# Changes to a minibinder against archaeal ribosomal protein S9

Target, archaeal 30S ribosomal protein S9: MPAGRKLPLTVSASIKTSRANATFKPGKGTIRVNSFSLNAWGTELQRQLAIIPVKLLPDKFKDVDVEINVRGGGPISQARAVMVALARGISRWTRLSGVKKILESYEEHILSGDPRRTEPKKFGGPGPRRRFQKSYR

Starting binder, 69 residues: GQEEEARKYFLRAVQIFVFNPDLPEEEIKEIVEEVKKYGVTKEEKRQLEAVVKDEPDNKSLKIMFELLQ

This is the structural model for those sequences.
């Protein structure tokens, strides 16, 4: 059965001058950034930004190992690049529209990596305050 | 407990403002007031200052920092 031997998947993300490259392969849920476990990488804020896709989709990350290399830019840009790489990777790894929907309902630009809005937008659905309240439950 | 939850609210607010750099000031104030109810440590204020320096074009983060001084 080839399911446990799925080919590695490589994705990338850039935020400003930061670049993250992530390689997904079948595994046991190990996630590393620059050779550190994600739980030991960077500052607490960087980790909390980077881990968002894993917190949203813990069951999808249980059977993958992810190796991430990130370089350039500042600490926040790097953390966002790691986050986007994880989100893009798990979306492509699973090929499930439900995964993509969950990620984008948390943060609209989580898959695009766009750090800024160029146009004013009216909130047609829950605003950032409602997302603040709901995500904490 | 309560301290762990307070740290979660602070980090969540920073996350929202990282993703929404140009929110209306009124909306930023509402979120920051919720964060204030749980308390913000001196270390978190220093962390936010560093984040603002790393994200100089992010108006939401700058306003959050100003409101927490």
């Amino acid at each position: 059965m080839p399911a446990g031997r799925k080919l590695p998947l490589t994705v990338s993300a850039s935020i400003k001058t930061s670049r993250a490259n992530a390689t997904f392969k079948p595994g046991k849920g190990t996630i590393r950034v620059n050779s550190f476990s994600l739980n030991a990488w960077g500052t607490e804020l960087q980790r909390q930004l980077a881990i968002i896709p894993v917190k949203l989709l813990p069951d999808k990350f249980k059977d993958v190992d992810v190796e991430i290399n990130v370089r350039g830019g500042g600490p926040i840009s790097q953390a966002r690049a790691v986050m986007v790489a994880l989100a893009r990777g798990i979306s492509r790894w699973t090929r499930l529209s439900g995964v993509k929907k969950i990620l984008e309902s948390y943060e609209e630009h989580i898959l695009s990596g766009d750090p800024r809005r160029t146009e004013p937008k009216k909130f047609g659905g829950p605003g950032p305050r409602r997302r603040f309240q709901k995500s904490y439950r | 407990g309560q301290e762990e939850e307070a740290r979660k609210y602070f980090l969540r607010a920073v996350q929202i403002f990282v993703f929404n750099p140009d929110l209306p000031e009124e909306e930023i104030k509402e979120i920051v007031e919720e964060v204030k109810k749980y308390g913000v440590t001196k270390e978190e204020k220093r962390q936010l200052e560093a984040v603002v320096k790393d994200e100089p074009d992010n108006k939401s983060l700058k306003i959050m920092f100003e409101l927490l001084q």

The binder's first helix lies against a largely hydrophobic target surface that includes Leu45, Leu49, Ile52 and Met83. Its first and second helices meet target Pro128, Arg129 and Phe132, while the third helix and following loop reach target Gly74 to Ile76 and Lys16. All structures and binding effects described here are computed, not measured.

Round 1. The binder takes p.Glu27Leu/p.Asp54Tyr. Glu27, in helix 2, grazes target Pro128 and Arg129; Asp54, in helix 3, touches target Gly74 and Pro75 and hydrogen-bonds to the Ile76 backbone. The variant ranks far below the starting design. It cannot be placed reliably; tyrosine may disrupt the backbone bond, but neither change is tested alone.

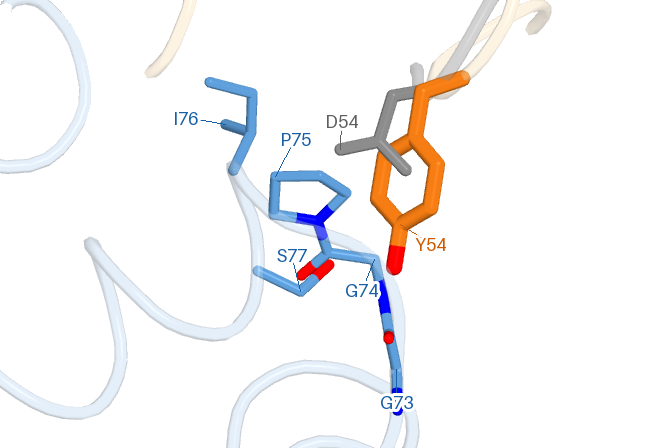
Binder p.Asp54Tyr overlaid on the earlier pose near target Gly74 to Ser77, with the old side chain gray, the new orange and target residues blue. Only one of the repeated predictions is pictured each time, with dashes for its possible hydrogen bonds; some don't hold up in repeat predictions, and the text doesn't count them.

Round 2. In p.Phe19Arg/p.Gln47Phe, the outgoing Phe19 of helix 1 rests against target Ile52, Met83 and Glu107, while Gln47 of helix 3 has no lasting contact. Computed binding drops steeply from the start. No dependable pose emerges, and burying a charge among hydrophobic residues is a plausible cause.

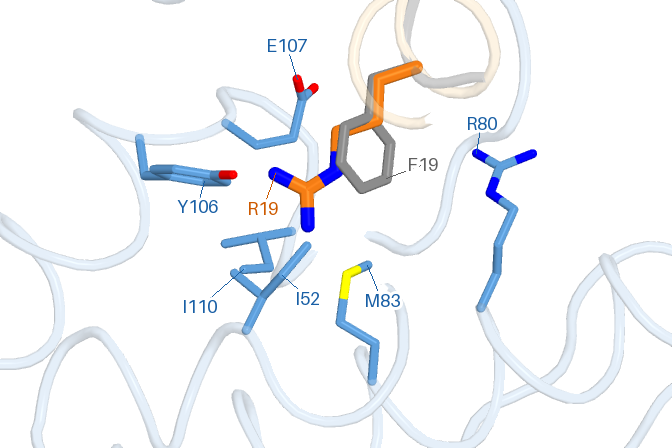
Binder p.Phe19Arg overlaid on the earlier pose near target Ile52, Met83 and Glu107.

Round 3. The change p.Asp54Glu lengthens the acid bonded to the target's Ile76 backbone. It ranks far higher and is carried forward. Glu54 hydrogen-bonds to the backbones of both target Ile76 and Ser77, and its own backbone bonds to target Lys16, although two polar links to target Arg129 disappear. The extra methylene probably lets the carboxylate reach the free amide groups at the start of this target helix.

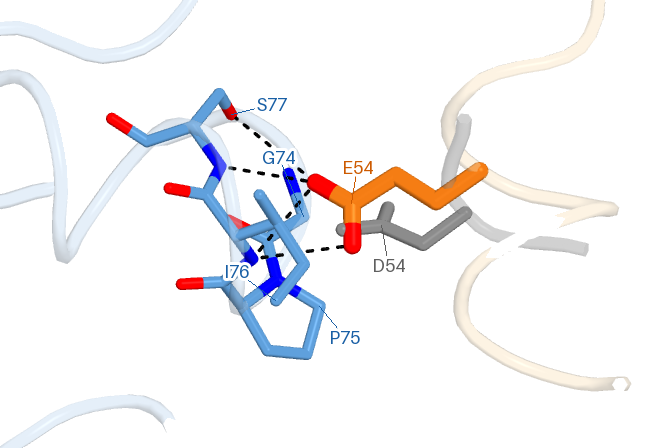
Binder p.Asp54Glu beside target Gly74, Pro75, Ile76 and Ser77.

Round 4. With p.Glu54Ala, the binder swaps the side chain bonded to target Ile76 and Ser77 for a methyl group. By the model, it is much less likely to bind than the best design so far. Ala54 touches only target Pro75, which supports the idea that the carboxylate's hydrogen bonds anchor this end.

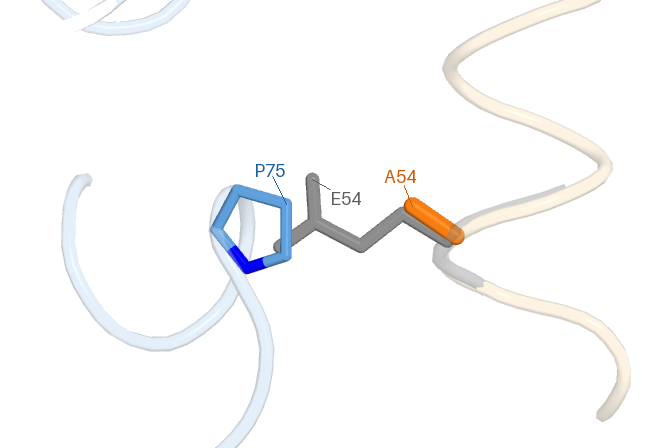
Binder p.Glu54Ala beside target Pro75, with the old binder overlaid on the new pose.

Round 5. Next is p.Arg12Lys/p.Glu54Arg. Arg12, in helix 1, hydrogen-bonds to target Tyr106 and the Arg131 backbone and touches Phe132 and Tyr136; binder Glu54 caps the target helix. Computed binding falls sharply. The pose is uncertain, but a positive charge at 54 would be expected to suit the backbone amides poorly.

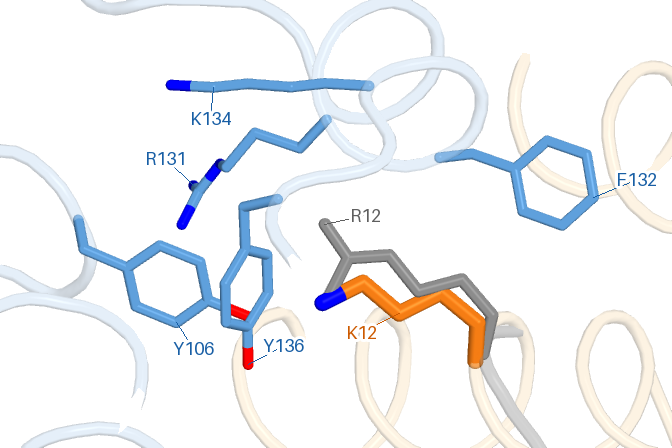
Binder p.Arg12Lys overlaid on the earlier pose near target Tyr106, Arg131 and Phe132.

Round 6. The pair p.Phe19Leu/p.Glu55Met replaces the ring lying against target Leu49, Ile52, Met83 and Glu107, and a loop acid paired with target Lys16. This variant ranks lower. It docks differently, with Leu19 on target Ile52 and Lys55, and Met55 on target Leu49 and Tyr106. Leucine may be too small to fill the ring's place.

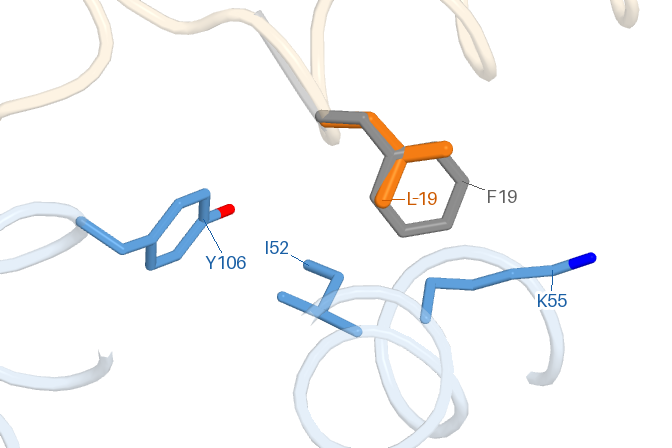
Binder p.Phe19Leu near target Ile52 and Lys55, with the old binder overlaid on the new pose.

Round 7. In the loop after helix 1, p.Asn20Leu alters a residue touching target Pro128. The ranking is about the same. Leu20 keeps that contact while hydrogen bonds rearrange elsewhere, so added hydrophobicity seems to offer little here.

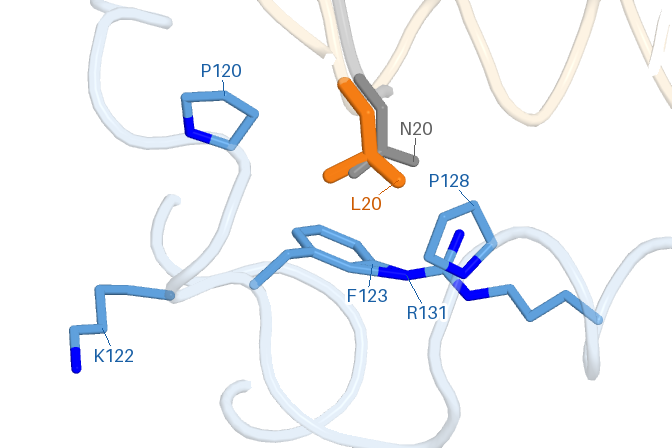
Binder p.Asn20Leu near target Pro128 and Arg131.

Round 8. Helix 2 receives p.Glu30Gln/p.Ile31Met. Glu30 forms a salt bridge with target Arg129, and Ile31 lies against target Arg129 and Phe132. Computed binding holds roughly steady. Gln30 hydrogen-bonds to the same arginine and Met31 adds target Pro128, apparently an even exchange.

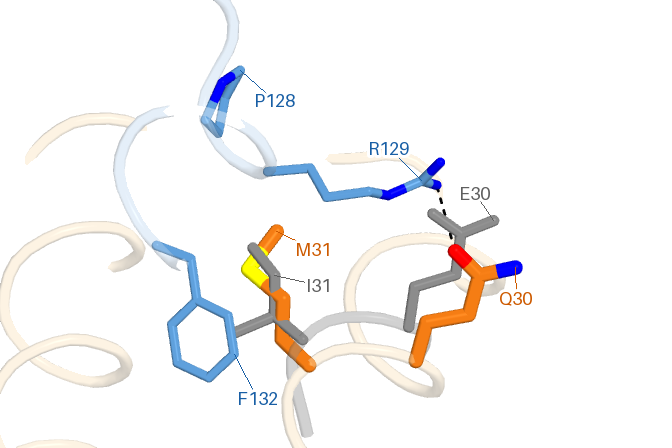
Binder p.Glu30Gln/p.Ile31Met beside target Pro128, Arg129 and Phe132.

Round 9. The change p.Arg12Tyr replaces the arginine bonded to target Tyr106 and the Arg131 backbone. The model finds binding about as likely as before. Tyr12 rests on target Phe132 without either bond, suggesting that both are dispensable.

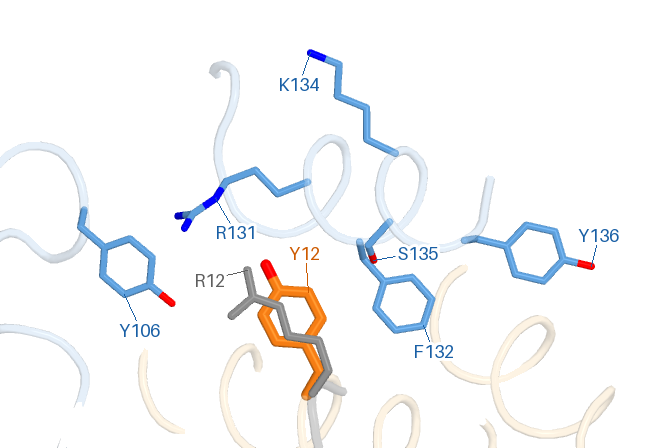
Binder p.Arg12Tyr near target Tyr106, Phe132 and Tyr136.

Round 10. With p.Asn20His, an imidazole replaces the loop amide beside target Pro128. The design ranks about level with the best design so far. His20 retains the proline contact and hydrogen-bonds to target Arg131, a bond that may gain little over bonding to water.

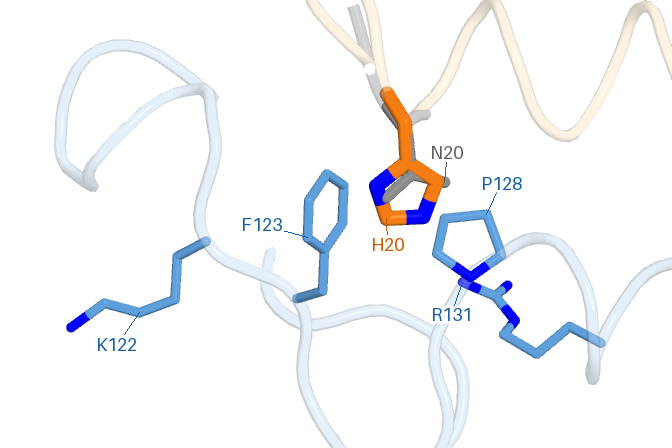
Binder p.Asn20His near target Pro128 and Arg131.

Round 11. In helix 1, p.Val18Ala shortens a side chain lying against target Ile76 and Arg80. Computed binding goes down. Ala18 still touches Arg80 and bonds to it through the backbone, but leaves Ile76; the pose shifts, and hydrogen bonds to target Tyr106 are lost. Valine's bulk probably helps seat the helix.

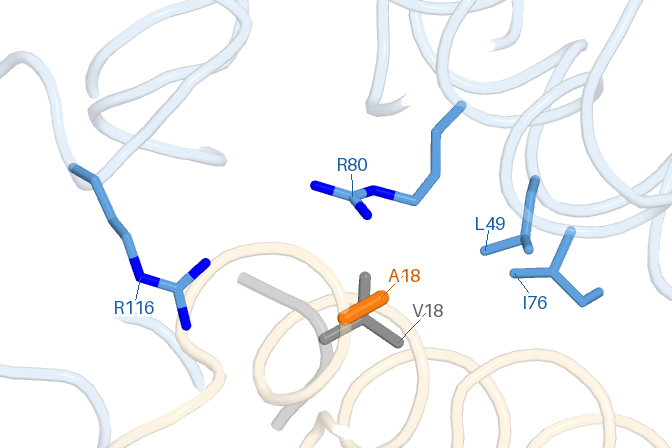
Binder p.Val18Ala near target Leu49, Ile76 and Arg80.

Round 12. The change p.Asn20Asp puts a charge on the loop residue touching target Pro128. The ranking hardly moves. Asp20 trades that contact for a salt bridge with target Arg131, further suggesting a permissive position.

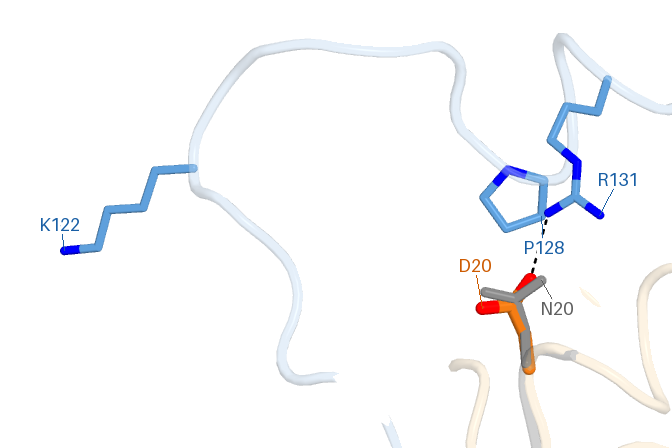
Binder p.Asn20Asp near target Lys122, Pro128 and Arg131.

Round 13. In helix 1, p.Gln15Ile replaces a residue that touches target Leu49 and Ile52 and hydrogen-bonds to Tyr106. By the model, the variant is far more likely to bind, and it becomes the best design so far. Ile15 nestles against target Leu45, Gln48 and Leu49, while binder Phe19 gains contact with target Tyr106. This leucine-rich surface probably suits a hydrocarbon better than an amide that must shed water.

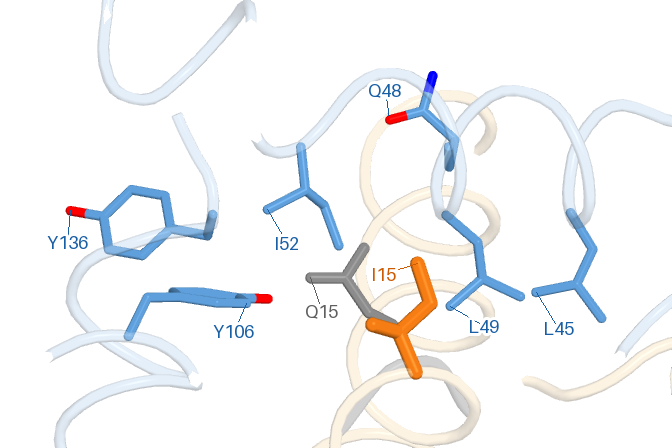
Binder p.Gln15Ile near target Leu45, Gln48, Leu49 and Tyr106.

Round 14. The loop change p.Asp22Asn neutralizes a residue that only brushes target Arg116. Computed binding is essentially unchanged. Asn22 makes similarly faint contact with target Pro120 and is probably too peripheral to matter.

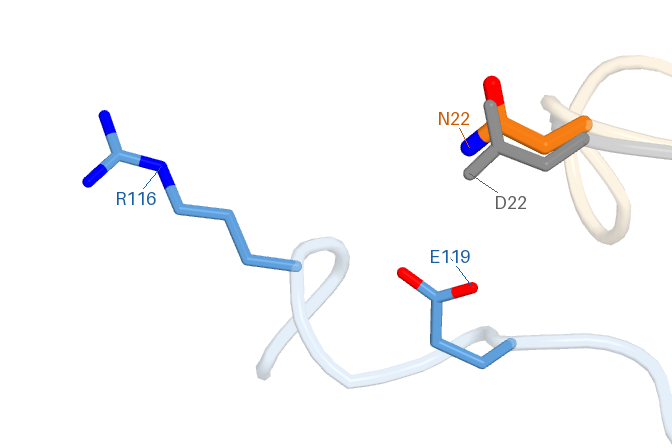
Binder p.Asp22Asn near target Arg116 and Glu119.

Round 15. In p.Gln2Pro/p.Glu27Arg, the outgoing Gln2 of helix 1 has no stable target partner, and Glu27 skims target Pro128 and Arg129. The design ranks much the same. Neither new residue holds a contact, and the pose shifts, shedding some packing against target Pro128 and Phe132. The contacts do not explain why this costs so little.

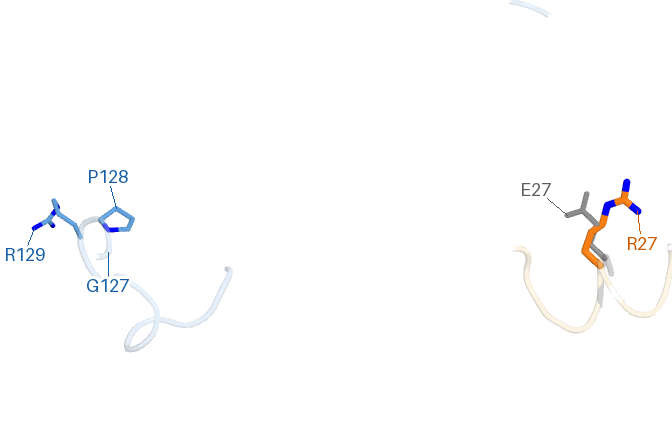
Binder p.Glu27Arg near target Gly127, Pro128 and Arg129.

Round 16. Helix 1 takes p.Lys8Gln/p.Val18Ile. Lys8 by now has no persistent contact, while Val18 sits against target Ile76 and Arg80. Computed binding goes up, and both changes are kept. Gln8 hydrogen-bonds to target Gln48, which binder Leu11 now also touches, and Ile18 retains valine's partners. The new bond, fuller packing or both could be responsible.

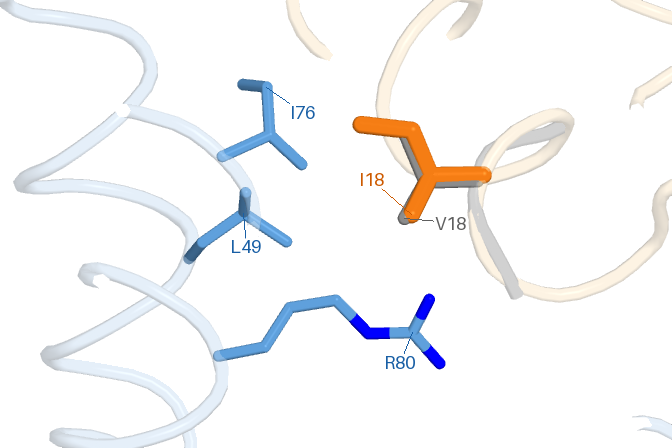
Binder p.Val18Ile near target Leu49, Ile76 and Arg80.

Round 17. On its own, p.Glu55Met replaces the loop acid paired with target Lys16. The variant ranks about even with the best design so far and is not kept. Met55 lies against target Ile76, perhaps offsetting the lost salt bridge. This points to position 19 as the likelier problem in round 6, though the background differs.

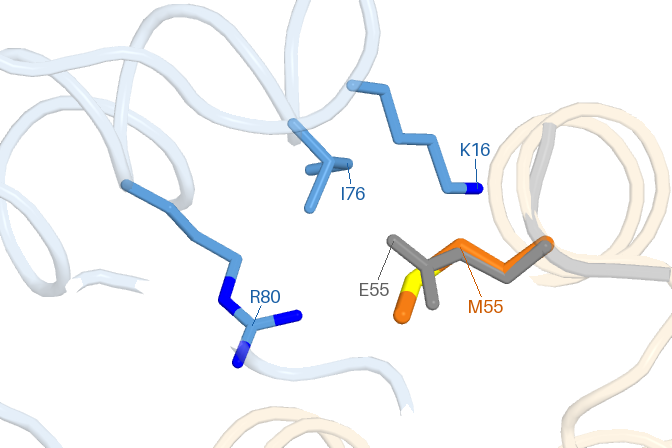
Binder p.Glu55Met near target Lys16, Ile76 and Arg80.

Round 18. The pair p.Arg12Tyr/p.Ile18Asp replaces an arginine that touches target Phe132 and bonds to its backbone, and an isoleucine against target Ile76 and Arg80. The variant ranks far lower. No reliable pose is found. Since Tyr12 is tolerated in round 9, the likelier cause is aspartate's charge beside hydrophobic Ile76, despite the target's nearby arginine.

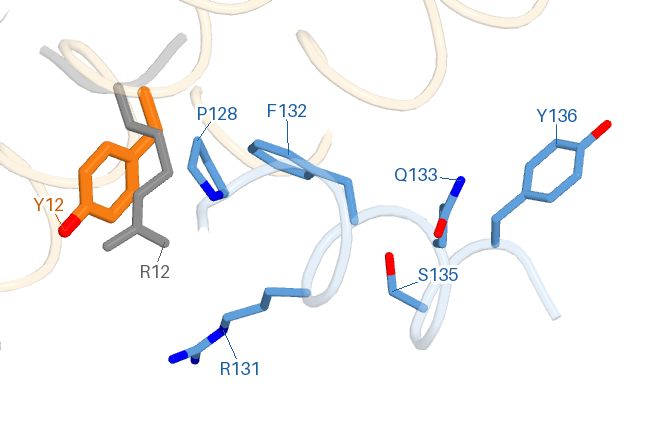
Binder p.Arg12Tyr near target Arg131, Phe132 and Tyr136.

The best design overall comes from round 16 and carries p.Lys8Gln/p.Gln15Ile/p.Val18Ile/p.Asp54Glu. It ranks far above the start, and its interface is predicted with confidence.

Final binder: GQEEEARQYFLRAVIIFIFNPDLPEEEIKEIVEEVKKYGVTKEEKRQLEAVVKEEPDNKSLKIMFELLQ

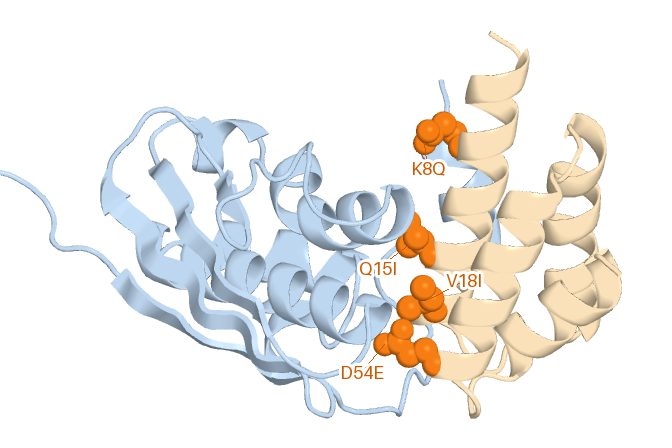
The final complex, with the target pale blue, the binder pale orange and side chains that differ from the start as orange spheres.

Against this target, the predictions favor a hydrophobic face on binder helix 1: isoleucine at 15 for target Leu45 and Leu49, valine or isoleucine at 18 for target Ile76 and Arg80, and probably a large aromatic ring at 19 for target Ile52 and Met83. They also favor glutamate at binder 54, long enough to bond to the target backbone at both Ile76 and Ser77. Glutamine at binder 8 may help by bonding to target Gln48. Binder Tyr9, Ile16, Ile31 and Val35 surround target Phe132, though this cluster is little tested.

Binder positions 12, 20, 22, 27, 30 and 55 each accept some substitution with little predicted effect. The things to avoid are alanine at 18 or 54, the shorter acid at 54 and, judging from paired changes, a charge at 18 or 19, a smaller residue at 19, and an aromatic or positive side chain at 54.